User: How does a small helical binder hold on to a mostly helical surface where acidic and basic side chains sit among threonines and a leucine? The target is a monooxygenase from Chloroflexota, possibly a single domain of it, and the binder has 76 residues.

Target sequence: MIAALVLFGNGDGMPQSDAVSRFETTAPNYRGRAGLHAKAYIYAEDGADLGGFYLWESREAAEAVYTDEWKAKAATLYGTPPDIRYFDVPVFIDNLSPTKEAR

Starting binder: GPNPPLSPKERRYIENQIAQTIRQIRTLRAMLEKVEAGEGEDMSEAEREEDIQWIRNMIEFFRRRLRELIAALLGQ

Predicted starting complex, target first:
């Protein structure tokens, strides 16, 4: 499992409500996507950044999505190119999944 | 309720956002043409259709935003 932190700089001061409207144009692409365990859309508490935090089953699954075409669309949607940073996930705890534990 | 009059700073911001929104729509239309023509990465037909639908949704978002920006500029 690998995590990806995808951040867009928010130099124009886009408010969170506007960011959410843009996030929602992309959300259908991630529902039920193979190799994607979870995605959280994120907006920094100081408003300096916005983007997504992804949990991928593998680096290959992530890179199949983060293509040059994807980066160009994301840059158009948010007005600046994405910054992508990967993290290995050697330990994972999921308190939200109903299939792991009883609710 | 009715919108208050725009300050000169607010008017410049809206005008700049209109120009940016028009450029974003133009870029997305060019991307859509390329994807519909079968250009780009190796994709299944299902993946291609999802990509087309995403680009169309982005175009509709920016077209709605453009209408809102123009309405704000004209005071209505």
């Amino acid at each position: 499992m690998i995590a990806a932190l995808v951040l867009f700089g928010n130099g124009d001061g886009m408010p969170q409500s506007d960011a959410v409207s843009r996030f929602e144009t992309t959300a259908p692409n991630y529902r039920g996507r193979a190799g994607l365990h979870a995605k959280a859309y994120i907006y920094a508490e100081d408003g300096a950044d916005l983007g997504g935090f992804y949990l991928w089953e593998s680096r290959e699954a992530a890179e199949a999505v983060y293509t040059d075409e994807w980066k160009a669309k994301a840059a158009t949607l948010y007005g600046t190119p994405p910054d992508i940073r990967y993290f290995d996930v050697p330990v994972f705890i999921d308190n939200l999944s109903p299939t792991k534990e009883a609710r | 309720g009715p919108n208050p009059p725009l300050s000169p700073k607010e008017r410049r911001y809206i005008e700049n956002q209109i120009a940016q929104t028009i450029r974003q729509i133009r870029t997305l239309r060019a991307m859509l043409e390329k994807v519909e023509a079968g250009e780009g990465e190796d994709m299944s037909e299902a993946e291609r259709e999802e990509d087309i639908q995403w680009i169309r949704n982005m175009i509709e978002f920016f077209r709605r935003r453009l209408r809102e920006l123009i309405a704000a500029l004209l005071g209505q």

Advisor: It has to cover the nonpolar patches while giving partners to the polar groups it shields from water. At the start, the binder's first helix lies against target Ala72, Lys73 and Thr76. Its second helix runs from target Lys73 past Leu77 to Arg22 and Asp18. Every structure and binding effect here is computed, not measured. Each step changes the parent sequence, meaning the best binder so far.

User: What happens with M43L/R65Y?

Advisor: Computed binding goes up, and this becomes the parent sequence. Binder Arg65, on the second helix, forms a salt bridge with target Asp18 but also sits near the positive target Arg22. Tyr65 hydrogen-bonds to Asp18 without that likely repulsion, and binder Tyr13 gains contacts with target Met14, Pro15 and Asp18. In the binder's loop, Met43 only grazes target Glu69, and Leu43 has no lasting contact. The tyrosine is the likelier cause, though the two changes are not separated.

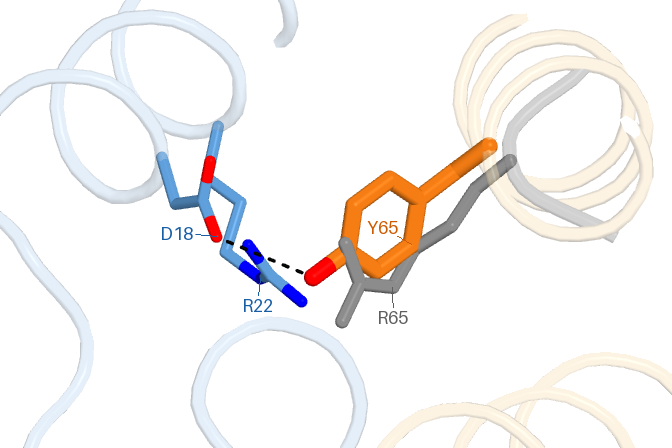
R65Y beside target Asp18 and Arg22, with the old side chain gray, the new one orange and target residues blue. These views use one predicted model apiece and draw its polar contacts as dashes; the text goes by what most predictions agree on, which may be fewer bonds.

User: And Q24A/L28Q, on the first helix?

Advisor: It scores below the parent sequence. Binder Gln24 rests on target Thr76 and hydrogen-bonds to its backbone, and alanine does neither. Gln28 still touches Thr76, as Leu28 does, but binder Thr27 loses that threonine and Met31 loses target Ala72. Although binder Phe62 now reaches Thr76, the first helix seems less well seated.

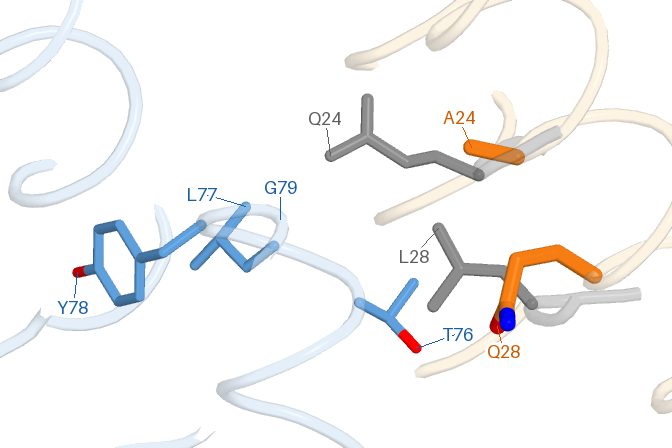
Q24A/L28Q with target Thr76, Leu77, Tyr78 and Gly79.

User: What about Q24R/F61G?

Advisor: The design is far less likely to bind, by the model, and no reliable complex emerges. It gives up both the Gln24 side chain and the binder's Phe61 ring, which covers target Ser21, Arg22 and Thr25. Glycine also tends to weaken a helix. Either change could be responsible.

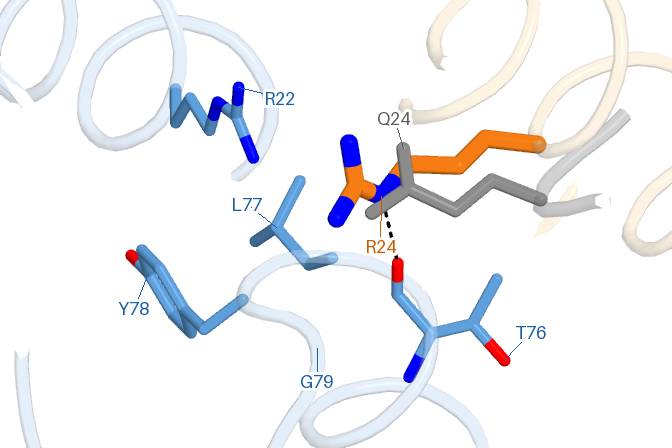
Q24R with target Arg22 and Thr76 through Gly79.

User: How does Q20K/W54E fare?

Advisor: It scores above the parent sequence and replaces it. On the first helix, binder Gln20 only brushes the target, whereas Lys20 forms a salt bridge with Asp12 in a target loop. On the second, Trp54 lies across target Thr26, Asn29, Trp70 and Lys73. Glu54 covers less, but hydrogen-bonds to Asn29 and pairs with Lys73 while still lying against it. Matching charges at two separate spots plausibly explains the gain, with each share unknown.

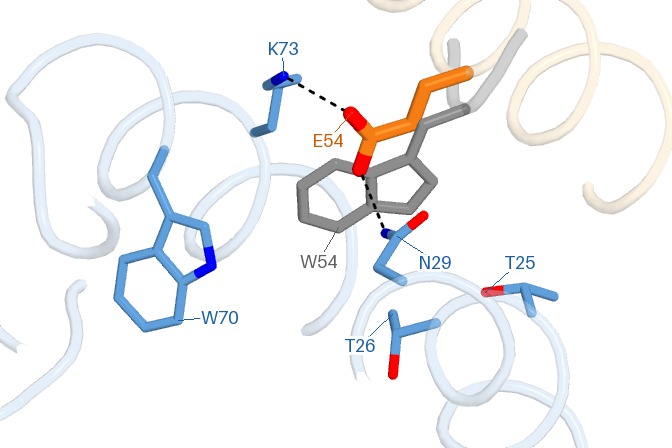
W54E among target Thr25, Thr26, Asn29, Trp70 and Lys73.

User: What does Q17N/F62W do?

Advisor: Computed binding drops sharply, and the model cannot place the binder with confidence. In the parent sequence, binder Gln17 hydrogen-bonds to target Asp12 and Phe62 sits against target Leu77. Asparagine may be too short for the first job, or tryptophan too bulky for the second.

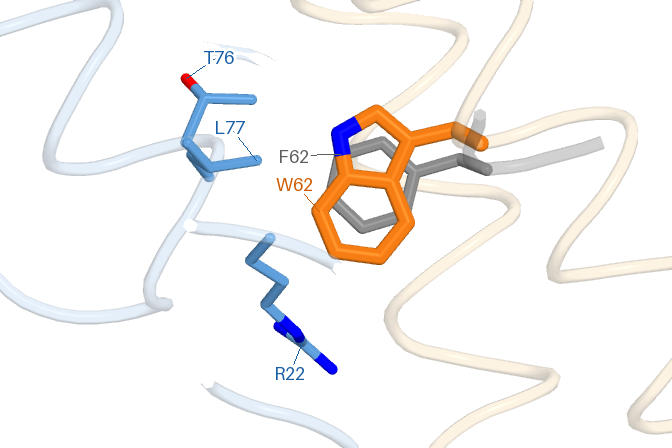
F62W near target Arg22, Thr76 and Leu77.

User: And Q17R/K20S?

Advisor: This pair scores below the parent sequence. Both binder positions lose their link to target Asp12. Ser20 makes no steady contact, and Arg17 ends up near target Arg22, positive beside positive. Binder Tyr13 also slips off target Met14. A positive charge apparently needs the right placement to help here.

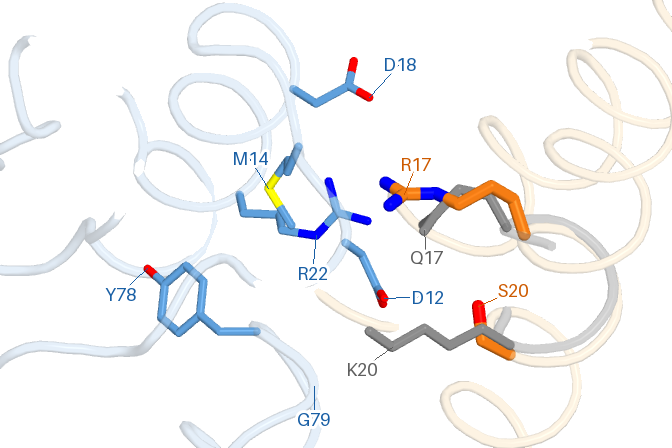
Q17R/K20S with target Asp12, Met14, Asp18 and Arg22.

User: What comes of E54D/F61Y?

Advisor: Computed binding is about level, so the parent sequence stays. Binder Asp54 keeps the hydrogen bond to target Asn29 and the salt bridge to Lys73, but the shorter chain stops packing against that lysine. Tyr61 keeps the ring's contacts and adds a hydrogen bond to target Arg22, which binder Phe62 now touches too. The changes may each be neutral, or they may cancel.

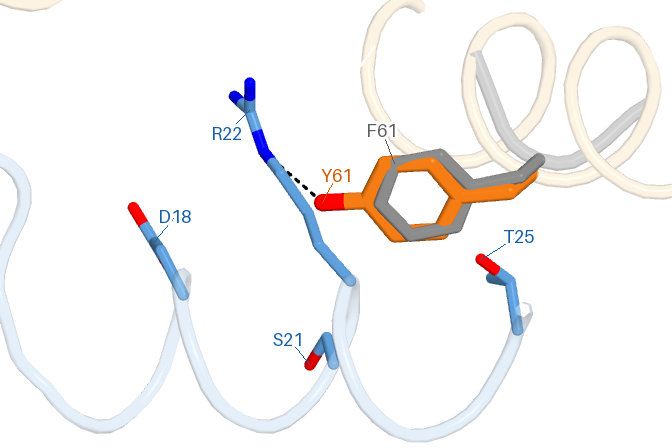
F61Y with target Asp18, Ser21, Arg22 and Thr25.

User: What about Y65W alone?

Advisor: The model makes this design less likely to bind. Binder Trp65 still lies against target Asp18 but lacks the tyrosine's hydrogen bond, and binder Tyr13 loses its contacts with target Met14, Pro15 and Asp18. This single change shows that tyrosine is preferred, perhaps for its hydroxyl and smaller ring.

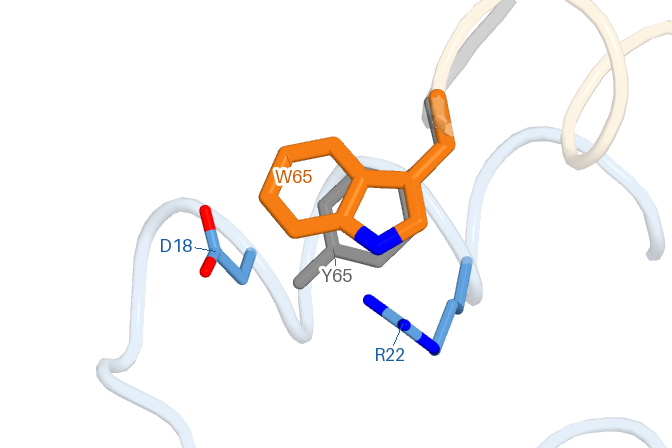
Y65W beside target Asp18 and Arg22.

User: And E33A?

Advisor: Computed binding is essentially unchanged, and the change is not kept. Neither glutamate nor alanine at this first-helix position makes steady contact with the target.

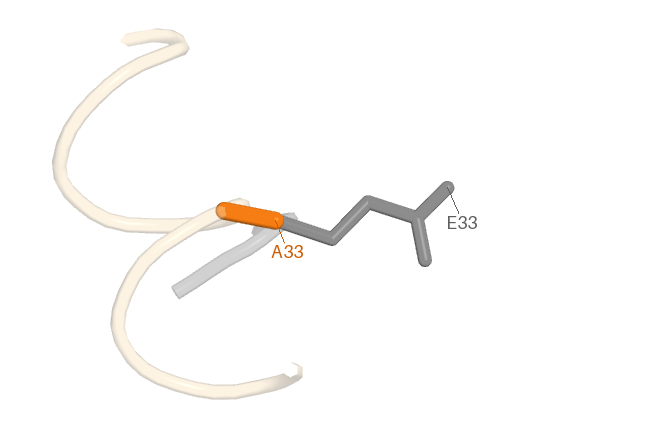
E33A, with no target residue close enough to be drawn.

User: How does M31F/E54L compare?

Advisor: It scores about even with the parent sequence and is set aside. Binder Phe31 covers target Ala72 and Lys73 just as methionine does. Leu54 trades glutamate's polar bonds for packing on target Thr26 and Asn29. Binder Glu50 and Asn57 pick up target Asn29 and Thr25, respectively, while binder Tyr13 loses its contacts. New packing may offset the losses, so an acid at 54 does not look essential.

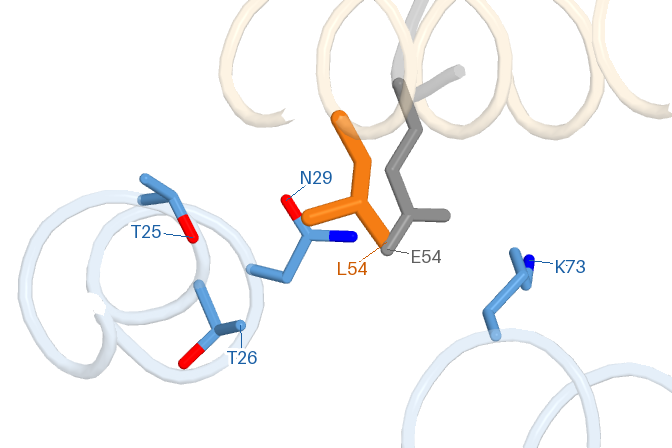
E54L with target Thr25, Thr26, Asn29 and Lys73.

User: What happens with D51F/Y65F?

Advisor: It scores far below the parent sequence. Binder Asp51, on the second helix, forms a salt bridge with target Lys73. Phe51 instead lays a neutral ring against Lys73 and target Glu69. Phe65 touches target Asp18 but has no hydroxyl to offer it, and binder Tyr13 leaves target Met14. Charged groups at both ends of the site lose polar partners, a likely reason for the fall.

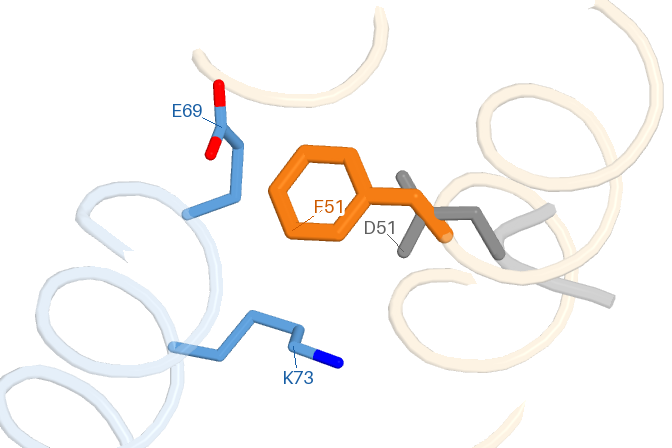
D51F beside target Glu69 and Lys73.

User: And D51W/Y65W?

Advisor: Computed binding goes down steeply. Binder Trp51 touches target Glu69, Trp70 and Lys73, and binder Glu41 reaches Glu69, but the salt bridge from position 51 is gone. Trp65 hardly meets target Asp18, and binder Tyr13 leaves target Met14 and Pro15. Y65W alone costs less, which suggests that replacing Asp51 adds its own penalty.

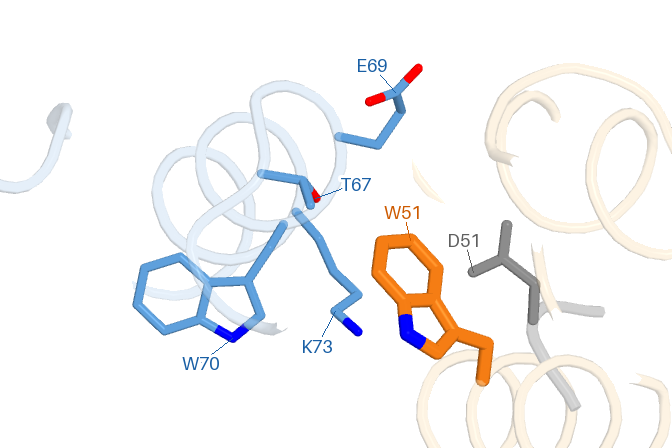
D51W among target Thr67, Glu69, Trp70 and Lys73.

User: What does Q24M/F61Y give?

Advisor: A design less likely to bind, by the model. Binder Met24 packs against target Thr76, but its side chain cannot make glutamine's hydrogen bond to the backbone. Tyr61 bonds to target Arg22 and leaves target Thr25, which binder Asn57 takes up. Binder Glu54 and Phe62 gain packing, while Tyr13 loses its contacts. The missing backbone bond is a reasonable suspect, since Q24A/L28Q also removes it.

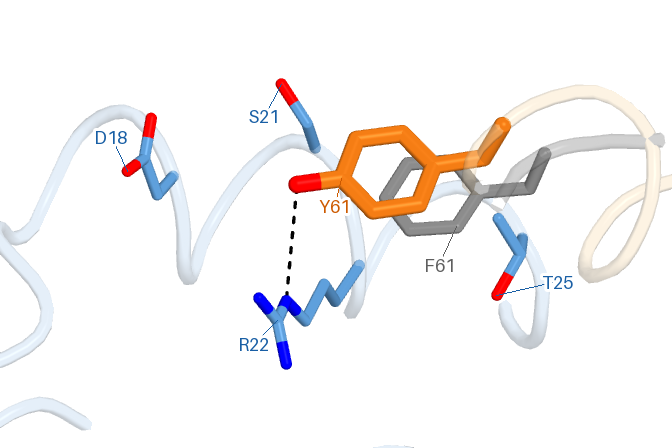
F61Y near target Asp18, Ser21, Arg22 and Thr25.

User: And L28A/M58L?

Advisor: Computed binding holds roughly steady, and the parent sequence stands. Binder Ala28 scarcely reaches target Thr76, and Gln24 packs less there. However, Leu58 covers target Thr76 and Leu77, where Met58 covers Lys73 and Leu77, and binder Phe61 and Phe62 join in on that patch. Binder Glu54 loses its bond to target Asn29 and its packing on Lys73. The nonpolar contacts seem able to redistribute at little net cost.

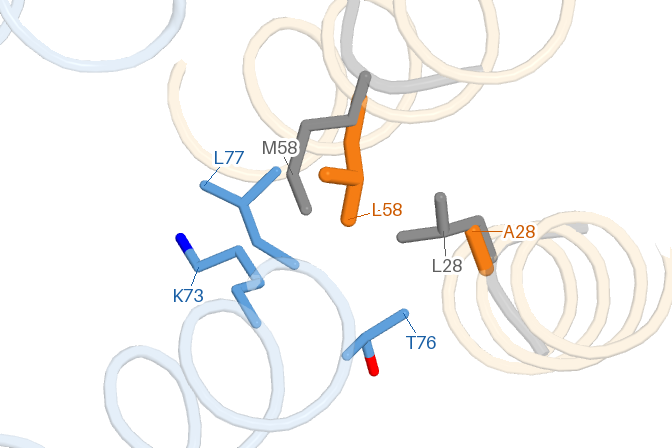
L28A/M58L with target Lys73, Thr76 and Leu77.

User: What about M58W/F61W?

Advisor: The model rates it much less likely to bind. Binder Trp58 keeps methionine's contacts and adds target Thr26, while Trp61 touches the same residues as phenylalanine. Binder Glu54 stops packing on target Lys73, but the contacts do not explain so large a loss. Two bulky rings a helical turn apart may crowd the interface.

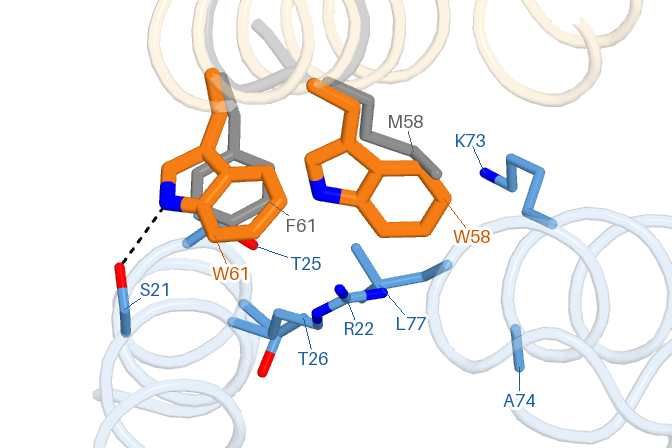
M58W/F61W with target Ser21, Arg22, Thr25, Thr26, Lys73 and Leu77.

User: How does M58E/Y65E do?

Advisor: It scores well below the parent sequence, with no trustworthy binding arrangement. Binder Glu58 would put a charge against the nonpolar target Leu77, and Glu65 would face the negative target Asp18. Both look unfavorable, though neither is isolated.

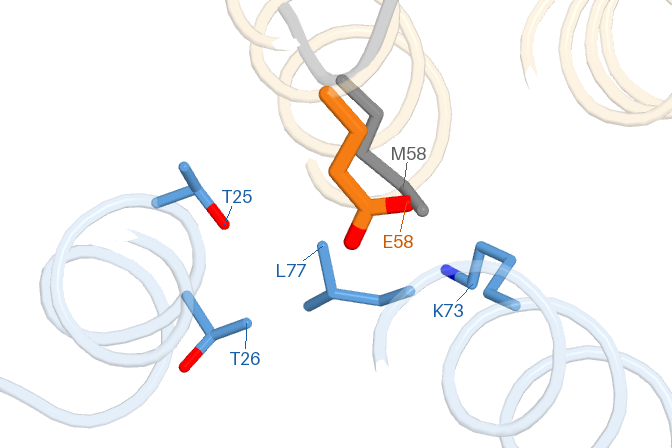
M58E near target Thr25, Thr26, Lys73 and Leu77.

User: And F61Y alone?

Advisor: Computed binding goes up, and the change is kept. Binder Tyr61 stays against target Ser21 and Arg22 and adds a hydrogen bond to that arginine. Binder Asn57 takes over target Thr25, and Glu41 bonds to target Thr67. Binder Tyr13 swaps its earlier contacts for a bond to the target's Asp12 backbone, so those contacts appear dispensable. This result also suggests that E54D and Q24M each mask the tyrosine's benefit when paired with it.

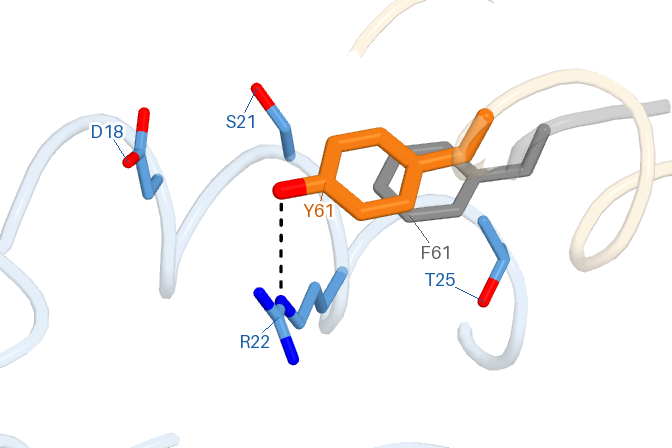
F61Y against target Asp18, Ser21, Arg22 and Thr25.

User: Which design is best overall?

Advisor: The one carrying Q20K/M43L/W54E/F61Y/R65Y. It scores far above the starting binder, and its predicted interface is confident.

Final binder: GPNPPLSPKERRYIENQIAKTIRQIRTLRAMLEKVEAGEGEDLSEAEREEDIQEIRNMIEYFRRYLRELIAALLGQ

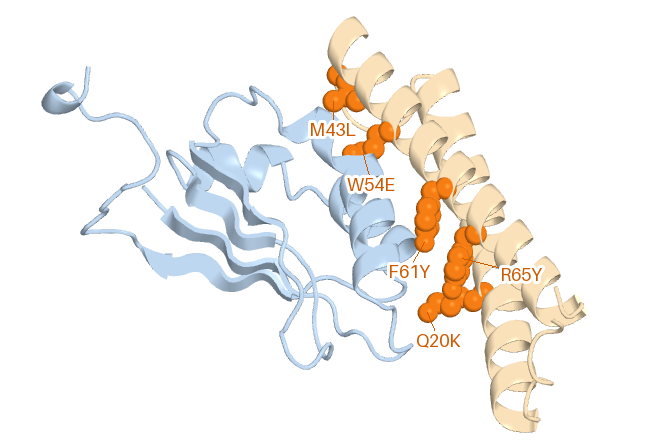
The whole final complex, with the target pale blue, the binder pale orange and side chains that differ from the start as orange spheres.

User: What does this target want from a binder?

Advisor: The predictions favor a nonpolar center with well-matched polar groups around it. Binder Thr27, Leu28, Met31, Ile55, Met58 and Phe62 cover target Ala72, Lys73, Thr76 and Leu77, with some latitude at 28, 31 and 58. Binder Gln24 adds a hydrogen bond to the Thr76 backbone.

Around that center, the model favors binder Gln17 and Lys20 for target Asp12, and binder Asp51 and Glu54 for target Lys73, although leucine at 54 is tolerated alongside Phe31. Tyrosine suits position 61, where it both packs against and bonds to target Arg22. It is also the preferred residue at 65, near target Asp18, though it is not among the final model's steady contacts.

The predictions argue against tryptophan at 65 and, from paired changes only, against rings at 51, tryptophans at 58, 61 or 62, glycine at 61, acids at 58 or 65, and giving up the polar bonds of 17, 20 and 24.